A tryptophan surrounded by leucines marks the greasy middle of this site on a glutathione S-transferase family protein from Oligoflexus, with charged residues around its rim. The binder is a 75-residue minibinder.

Target sequence: MLKVYGNPNTRTMRVLWLLEELQVPSELQPVDLRKGEHHHPDYWRINPFGKVPCIAIESFSLAETSAICTWLADQHRERELIPAAGSRARGTHDQWLSFALTELEAPLWLVLKNTKLLPEVQRVPAIIPQALDDFARSCRIFAAHMQARPFVLGDNFQVVDIFMTSLVSWAQSLDAPGLDKGLVEYRDRMTQRPGFQRFREKYLEPAL

Starting binder: MTVEEKAAKKLKKLKNVSDEDVEKAIASDDELKKALKELGVDAKKFKKAFVKARGDYGLISEQEIEYILEKLRRR

The two are predicted to dock like this:
């Protein structure tokens, strides 16, 4: 049984959503970030990075959401959620995945760290406007690419769309500038997918 | 703005309020109380959904709050 260590409202959602799209069963092992469980030695034995998410199956474990998600998609070629390794389409997929992590996520992470996660004495408030400006510039590049494209690679939903969707949602949560109407509409379309609905119902909604 | 949109803006301000204090924060805000009553949304049910959705980082958007309100509102 594939184990997923994390919390569904963090970057862990990327893995849990992908597993719904792949229709792969998994067992969520909660890691409470507010209680600091990701800093406990027992967790570090499983994941020396000390972050969420991490997956484990038998003696194999893997951290970093892009490594986890591309590896999982490659294990389930029949679902066609990532282009074949070595193809030109895979190069384009991985280009946009790298852009998502370095040009969209990194600035948002700096904002989150310096507004909420770091102890106040460790925060650098002056970094926040610069990070938001960098994010806004990168969003313009992403938005231009998404014109006339339903998904990042064109006609088909891919792993990178999970990352882009999560980052638009992060940006909305942080009131970050640069989200045009088209990116919000793209995010809304992604959250209407049956796989996202199953993820949300299973992990984010209490019994109503 | 709709009642849902106004409520979501105010409710987003509670994203860093402790789980146990969310209901109290709603009860102490007359505009929020009126809005939830008008929508037919139970504050206890809203709190459970809100806390679960915002998670450990307190990351929740107005759009996600509007989704919760829509799911919980009485017809």
């Amino acid at each position: 049984m594939l184990k997923v260590y994390g919390n569904p409202n963090t970057r862990t959602m990327r893995v849990l959503w992908l597993l719904e799209e792949l229709q792969v069963p998994s067992e969520l092992q909660p890691v409470d970030l507010r209680k600091g469980e990701h800093h406990h030695p027992d967790y570090w034995r499983i994941n020396p990075f000390g972050k969420v998410p991490c997956i484990a199956i038998e003696s194999f474990s893997l951290a970093e959401t892009s490594a986890i998600c591309t590896w999982l998609a490659d294990q389930h070629r029949e679902r066609e959620l990532i282009p074949a390794a070595g193809s030109r389409a895979r190069g384009t997929h991985d280009q946009w995945l790298s852009f998502a992590l370095t040009e969209l996520e990194a600035p948002l992470w700096l904002v989150l760290k310096n507004t909420k996660l770091l102890p106040e004495v460790q925060r650098v408030p002056a970094i926040i406007p610069q990070a938001l400006d960098d994010f806004a510039r990168s969003c313009r590049i992403f938005a231009a690419h998404m014109q006339a494209r339903p998904f990042v690679l064109g006609d088909n939903f891919q792993v990178v769309d999970i990352f882009m969707t999560s980052l638009v949602s992060w940006a909305q949560s942080l009131d970050a500038p640069g989200l045009d109407k088209g990116l919000v509409e793209y995010r809304d379309r992604m959250t209407q997918r049956p796989g996202f609905q199953r993820f949300r119902e299973k992990y984010l909604e209490p019994a109503l | 703005m709709t009642v849902e949109e106004k409520a979501a803006k105010k409710l987003k301000k509670l994203k860093n309020v402790s789980d146990e204090d969310v209901e109290k924060a709603i009860a102490s805000d007359d505009e929020l109380k009126k809005a939830l009553k008008e929508l037919g949304v139970d504050a206890k049910k809203f709190k459970k959904a809100f806390v679960k959705a915002r998670g450990d980082y307190g990351l929740i958007s107005e759009q996600e709050i509007e989704y919760i309100l829509e799911k919980l509102r009485r017809r």

Every structure and binding outcome here is a computational estimate, and none has been measured.

At the outset, the binder's Tyr57–Leu59 loop lies against the target's Trp109, Leu112 and Trp170. Binder helices 4 and 5 meet the target's C-terminal tail, while helix 1 reaches target Ser173 and Asp175. Each variant is made from the reference, the best design so far, and compared with it.

## Variant 1: Position 71

What happens when K71E reverses a charge in helix 5?

Result: Computed binding goes down. Binder Lys71 only grazes the target's Glu205 and Leu208, yet the variant has no reliable placement. Repulsion between the new glutamate and Glu205 is a plausible cause.

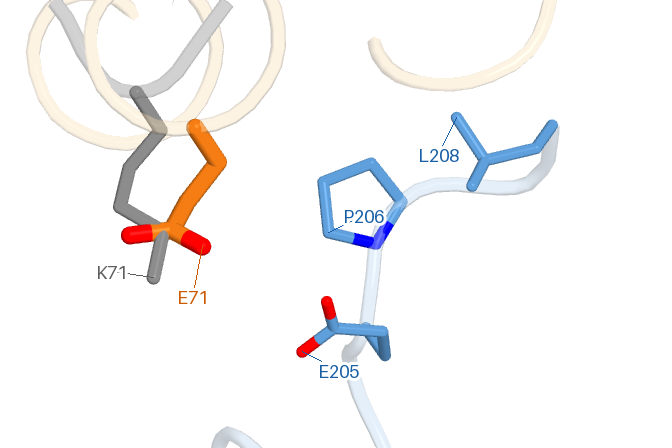
K71E near target Glu205, Pro206 and Leu208, with the old side chain gray, the new one orange and target residues blue. Throughout, dashed lines are the polar contacts of just the one model drawn; the discussion ignores those that don't recur across predictions.

## Variant 2: Position 67

How does Y67M, a flexible chain replacing a ring in helix 5, fare?

Result: It underperforms badly in silico. Binder Tyr67 rests against target Arg200 and Glu205 and hydrogen-bonds to the latter. Methionine lacks both ring and hydroxyl, which may be why its docking is uncertain.

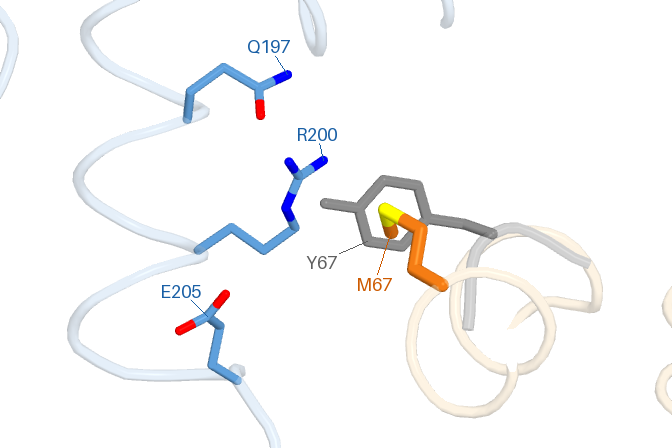
Y67M with target Gln197, Arg200 and Glu205.

## Variant 3: Position 49

What does the extra bulk of A49I do in helix 4?

Result: Computed binding falls. Alanine touches target Pro206, whereas isoleucine meets Ala207 and Leu208. Elsewhere, binder Lys15 gains a salt bridge to target Asp175, but binder Lys12 loses contact with target Gln172 and Ser173. The larger side chain may shift the whole fit.

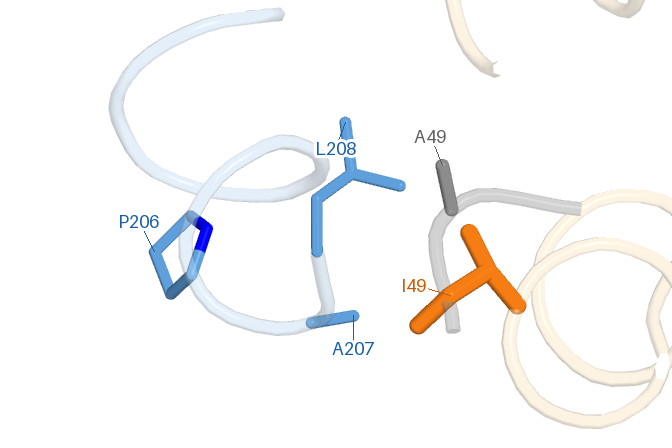
A49I with target Pro206, Ala207 and Leu208.

## Variant 4: Positions 53 and 55

What follows from A53H in helix 4 and G55L in the adjoining loop?

Result: The pair underperforms in silico. The old residues scarcely reach the target; His53 now contacts its Leu204 and Leu208, and Leu55 its Asn9. Nearby contacts rearrange, with binder Asp56 losing a hydrogen bond to target Asn7. Losing glycine could strain the loop, but neither substitution is tested alone.

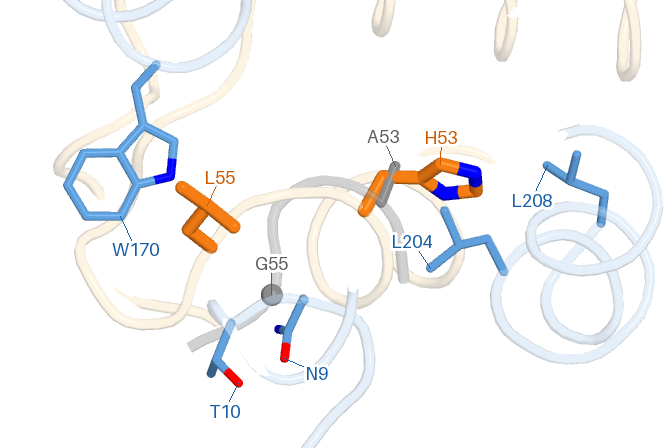
A53H and G55L with target Asn9, Thr10, Leu204 and Leu208.

## Variant 5: Position 67

How does a branched hydrocarbon, Y67L, compare with tyrosine?

Result: Computed binding drops sharply, and no convincing complex emerges. Like methionine, leucine cannot hydrogen-bond to target Glu205 or offer Arg200 a flat face. Hydrophobicity alone seems insufficient here.

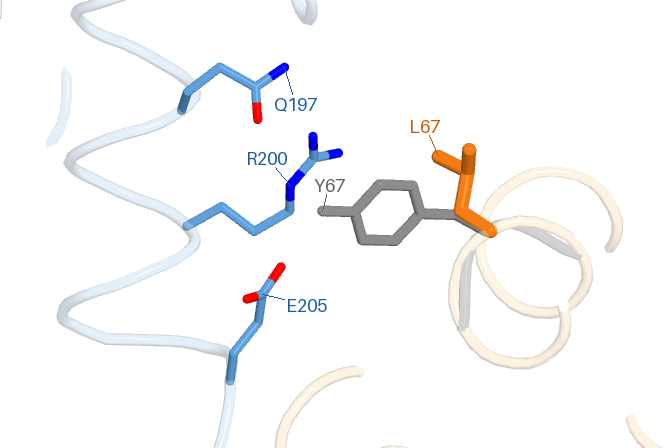
Y67L laid onto the reference's pose, with target Gln197, Arg200 and Glu205.

## Variant 6: Positions 48 and 54

What do K48W and R54D do together in helix 4?

Result: The variant falls far behind the reference in silico. Binder Lys48 merely brushes target Pro206, and binder Arg54 sits near the similarly charged target Arg34. Aspartate might seem a better neighbor, but the variant cannot be placed with confidence, and the old contacts do not explain why.

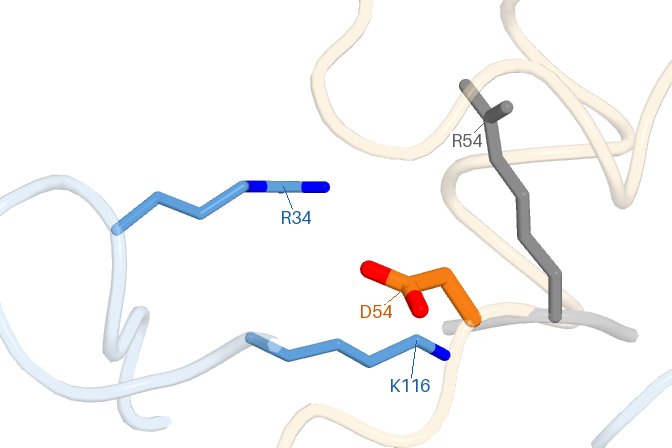
R54D with target Arg34 and Lys116.

## Variant 7: Positions 63 and 64

What is the effect of Q63F with E64D in helix 5?

Result: Computed binding declines, and the pose becomes uncertain. Binder Gln63 hardly contacts target Gln172, while binder Glu64 forms a salt bridge with target Arg187. The shorter aspartate may fall short, or phenylalanine may suit this polar patch poorly.

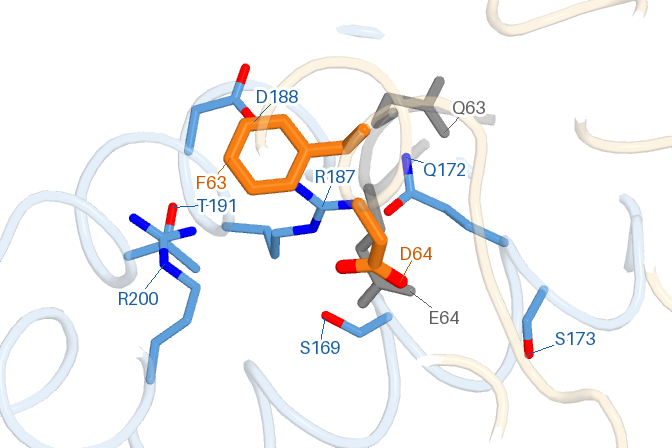
Q63F and E64D with target Gln172, Arg187, Asp188 and Thr191.

## Variant 8: Positions 16 and 54

How do N16Q, in the loop after helix 1, and R54S perform?

Result: They underperform by a wide margin in silico, with no dependable pose. The longer glutamine could disrupt binder Asn16's hydrogen bond to target Lys116. Both variants lacking binder Arg54 fare poorly despite removing a like charge near target Arg34, though each carries another substitution.

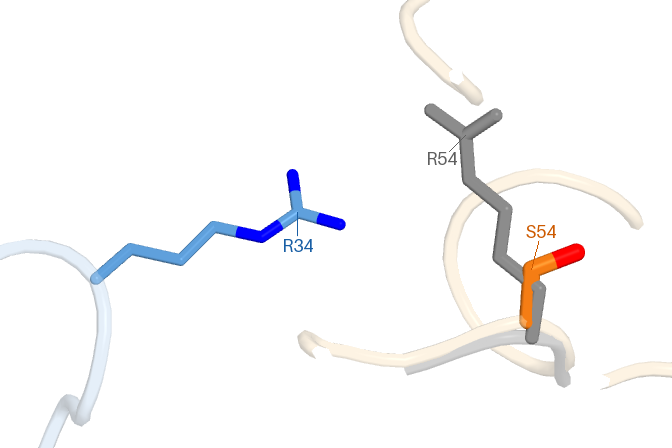
R54S with target Arg34.

## Variant 9: Positions 52 and 56

What happens when K52F in helix 4 joins D56P in the loop?

Result: Computed binding goes up, and this becomes the reference. Phe52 keeps lysine's backbone hydrogen bond to target Asn9 and its contact with Leu204, trading Glu205 for Ala207. Pro56 settles against target Thr10 and Leu33, giving up aspartate's hydrogen bonds and its salt bridge to Arg34 but escaping the like charge of target Asp32. Nonpolar packing and a stiffer loop may outweigh those losses, though the credit cannot be divided.

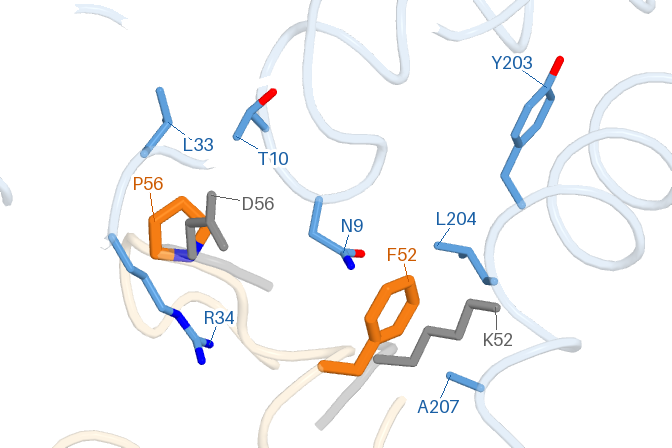
D56P and K52F with target Asn9, Thr10, Leu33, Leu204 and Ala207.

## Variant 10: Position 57

What does Y57L do in the central loop?

Result: Computed binding stays about level, so the reference keeps tyrosine. Leucine retains contact with target Trp109, Leu112 and Leu117 but loses Thr10 and Leu33. In this setting, covering the hydrophobic patch appears to be enough.

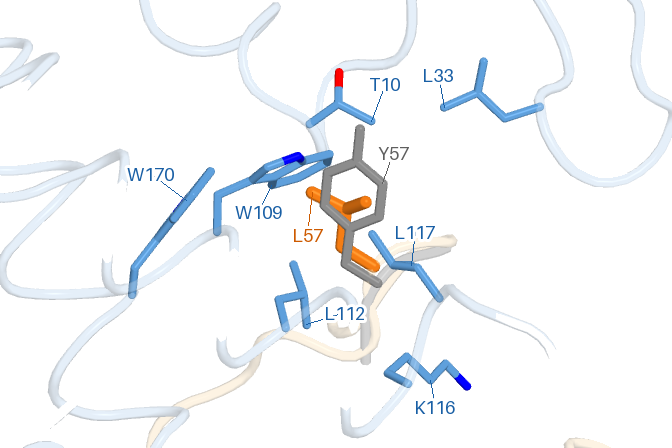
Y57L with target Thr10, Leu33, Trp109, Leu112 and Leu117.

## Variant 11: Position 15

How does K15D, a charge reversal in helix 1, turn out?

Result: It outperforms the reference in silico and replaces it. Lysine hydrogen-bonds to the backbone of target Ser173; aspartate instead forms a salt bridge with target Lys116, which probably outweighs its nearness to target Asp175. Binder Lys12 takes over the Ser173 bond, and binder Tyr57 gains contact with target Trp170.

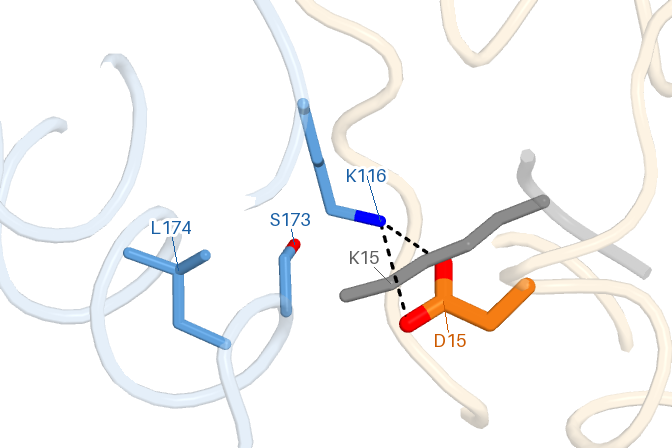
K15D with target Lys116, Ser173 and Leu174.

## Variant 12: Position 57

What does Y57L do now that Asp15 is present?

Result: This time computed binding goes down. Leucine again meets target Trp109, Leu112 and Leu117, but the tyrosine it replaces now reaches Trp170 and hydrogen-bonds to the backbone of Arg11, as well as touching Thr10. The same substitution seems to cost more once tyrosine is better seated.

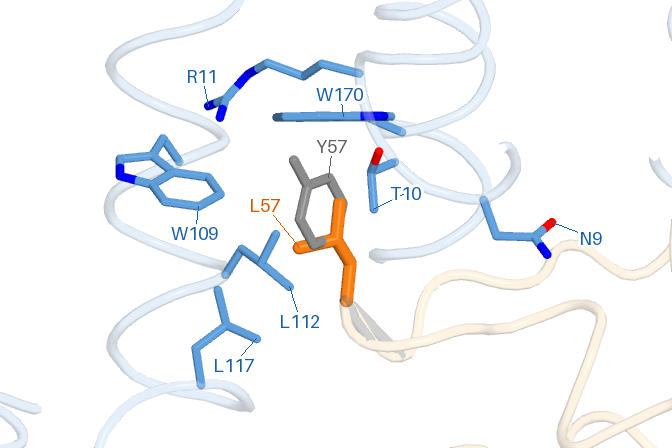
Y57L with target Thr10, Arg11, Trp109, Leu112, Leu117 and Trp170.

## Variant 13: Positions 53 and 71

What comes of A53I in helix 4 with K71Y in helix 5?

Result: Computed binding rises, and both substitutions enter the reference. Alanine only skims target Asn9, whereas Ile53 lies against Leu204 and Leu208. Tyr71 keeps lysine's contact with target Leu208 and adds Glu205. Together they likely bury the tail more fully, although binder Tyr67 loses a hydrogen bond to target Arg200. His53 reached the same leucines in variant 4, so those contacts alone guarantee nothing.

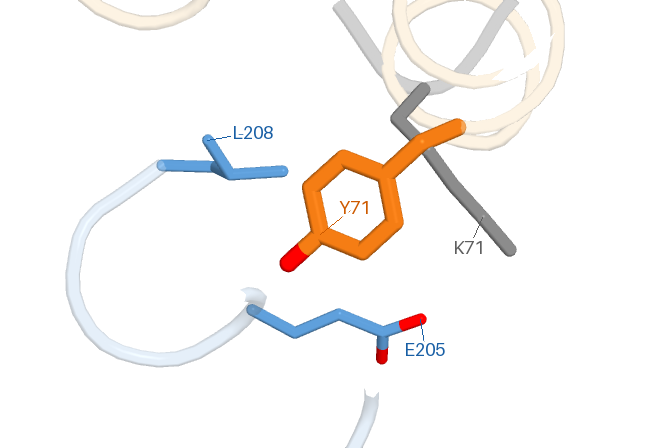
K71Y with target Glu205 and Leu208.

## Variant 14: Positions 57 and 67

How do the smaller rings of Y57H and Y67H compare?

Result: They underperform heavily in silico. His57 still touches target Trp109 and Leu112 and picks up Leu117, but loses Thr10, Arg11 and Trp170. His67 hydrogen-bonds to target Arg200 and Glu205 yet no longer lies against Glu205 or Leu208. Lost packing is a likely cause, at either position or both.

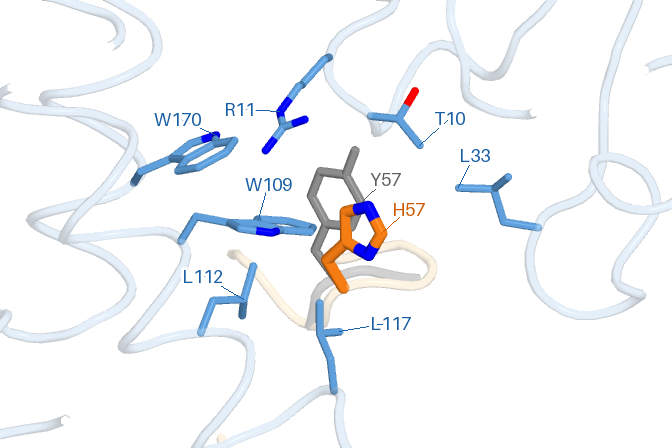
Y57H with target Thr10, Arg11, Trp109, Leu112, Leu117 and Trp170.

## Variant 15: Positions 12 and 63

What results from K12Y in helix 1 with Q63N in helix 5?

Result: Computed binding plunges, leaving no trustworthy pose. Binder Lys12 bonds to the target's Ser173 backbone and pairs with Asp175, a salt bridge tyrosine cannot make. Binder Gln63 by now hydrogen-bonds to target Arg187 and Asp188, which the shorter asparagine may not reach. Either loss could matter.

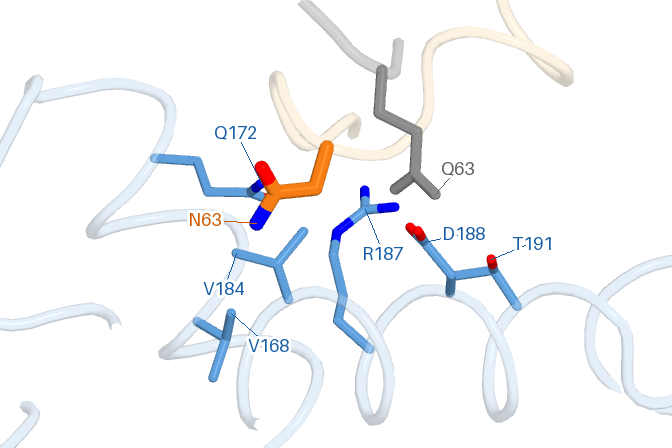
Q63N laid onto the reference's pose, with target Gln172, Arg187 and Asp188.

## What the target wants

The best design is variant 13, carrying K15D, K52F, A53I, D56P and K71Y. It far outperforms the starting binder in silico, and its interface is predicted with confidence.

Final binder: MTVEEKAAKKLKKLDNVSDEDVEKAIASDDELKKALKELGVDAKKFKKAFVFIRGPYGLISEQEIEYILEYLRRR

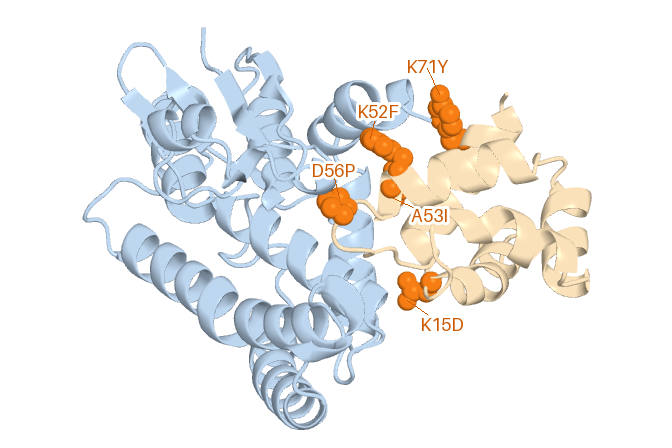
The final complex, with the target pale blue, the binder pale orange and side chains that differ from the start as orange spheres.

The predictions favor a hydrophobic center, with binder Tyr57 and Leu59 covering target Trp109, Leu112 and Trp170, and Pro56 beside target Thr10 and Leu33. Along the target's tail, they favor large nonpolar or aromatic side chains at binder positions 52, 53 and 71, though these were introduced in pairs. Position 67 does best as tyrosine, offering both a broad ring and a hydrogen bond to target Glu205.

At the rim, the modelled interface matches charges and polar groups: binder Asp15 with target Lys116, Lys12 with target Asp175, Asp19 with target Arg34, and Gln63 with target Arg187 and Asp188.

The predictions argue against glutamate at binder position 71, isoleucine at 49, methionine or leucine at 67, and shrinking a well-seated Tyr57. Evidence from paired substitutions also suggests caution in replacing binder Lys12, Arg54, Gly55 or Gln63.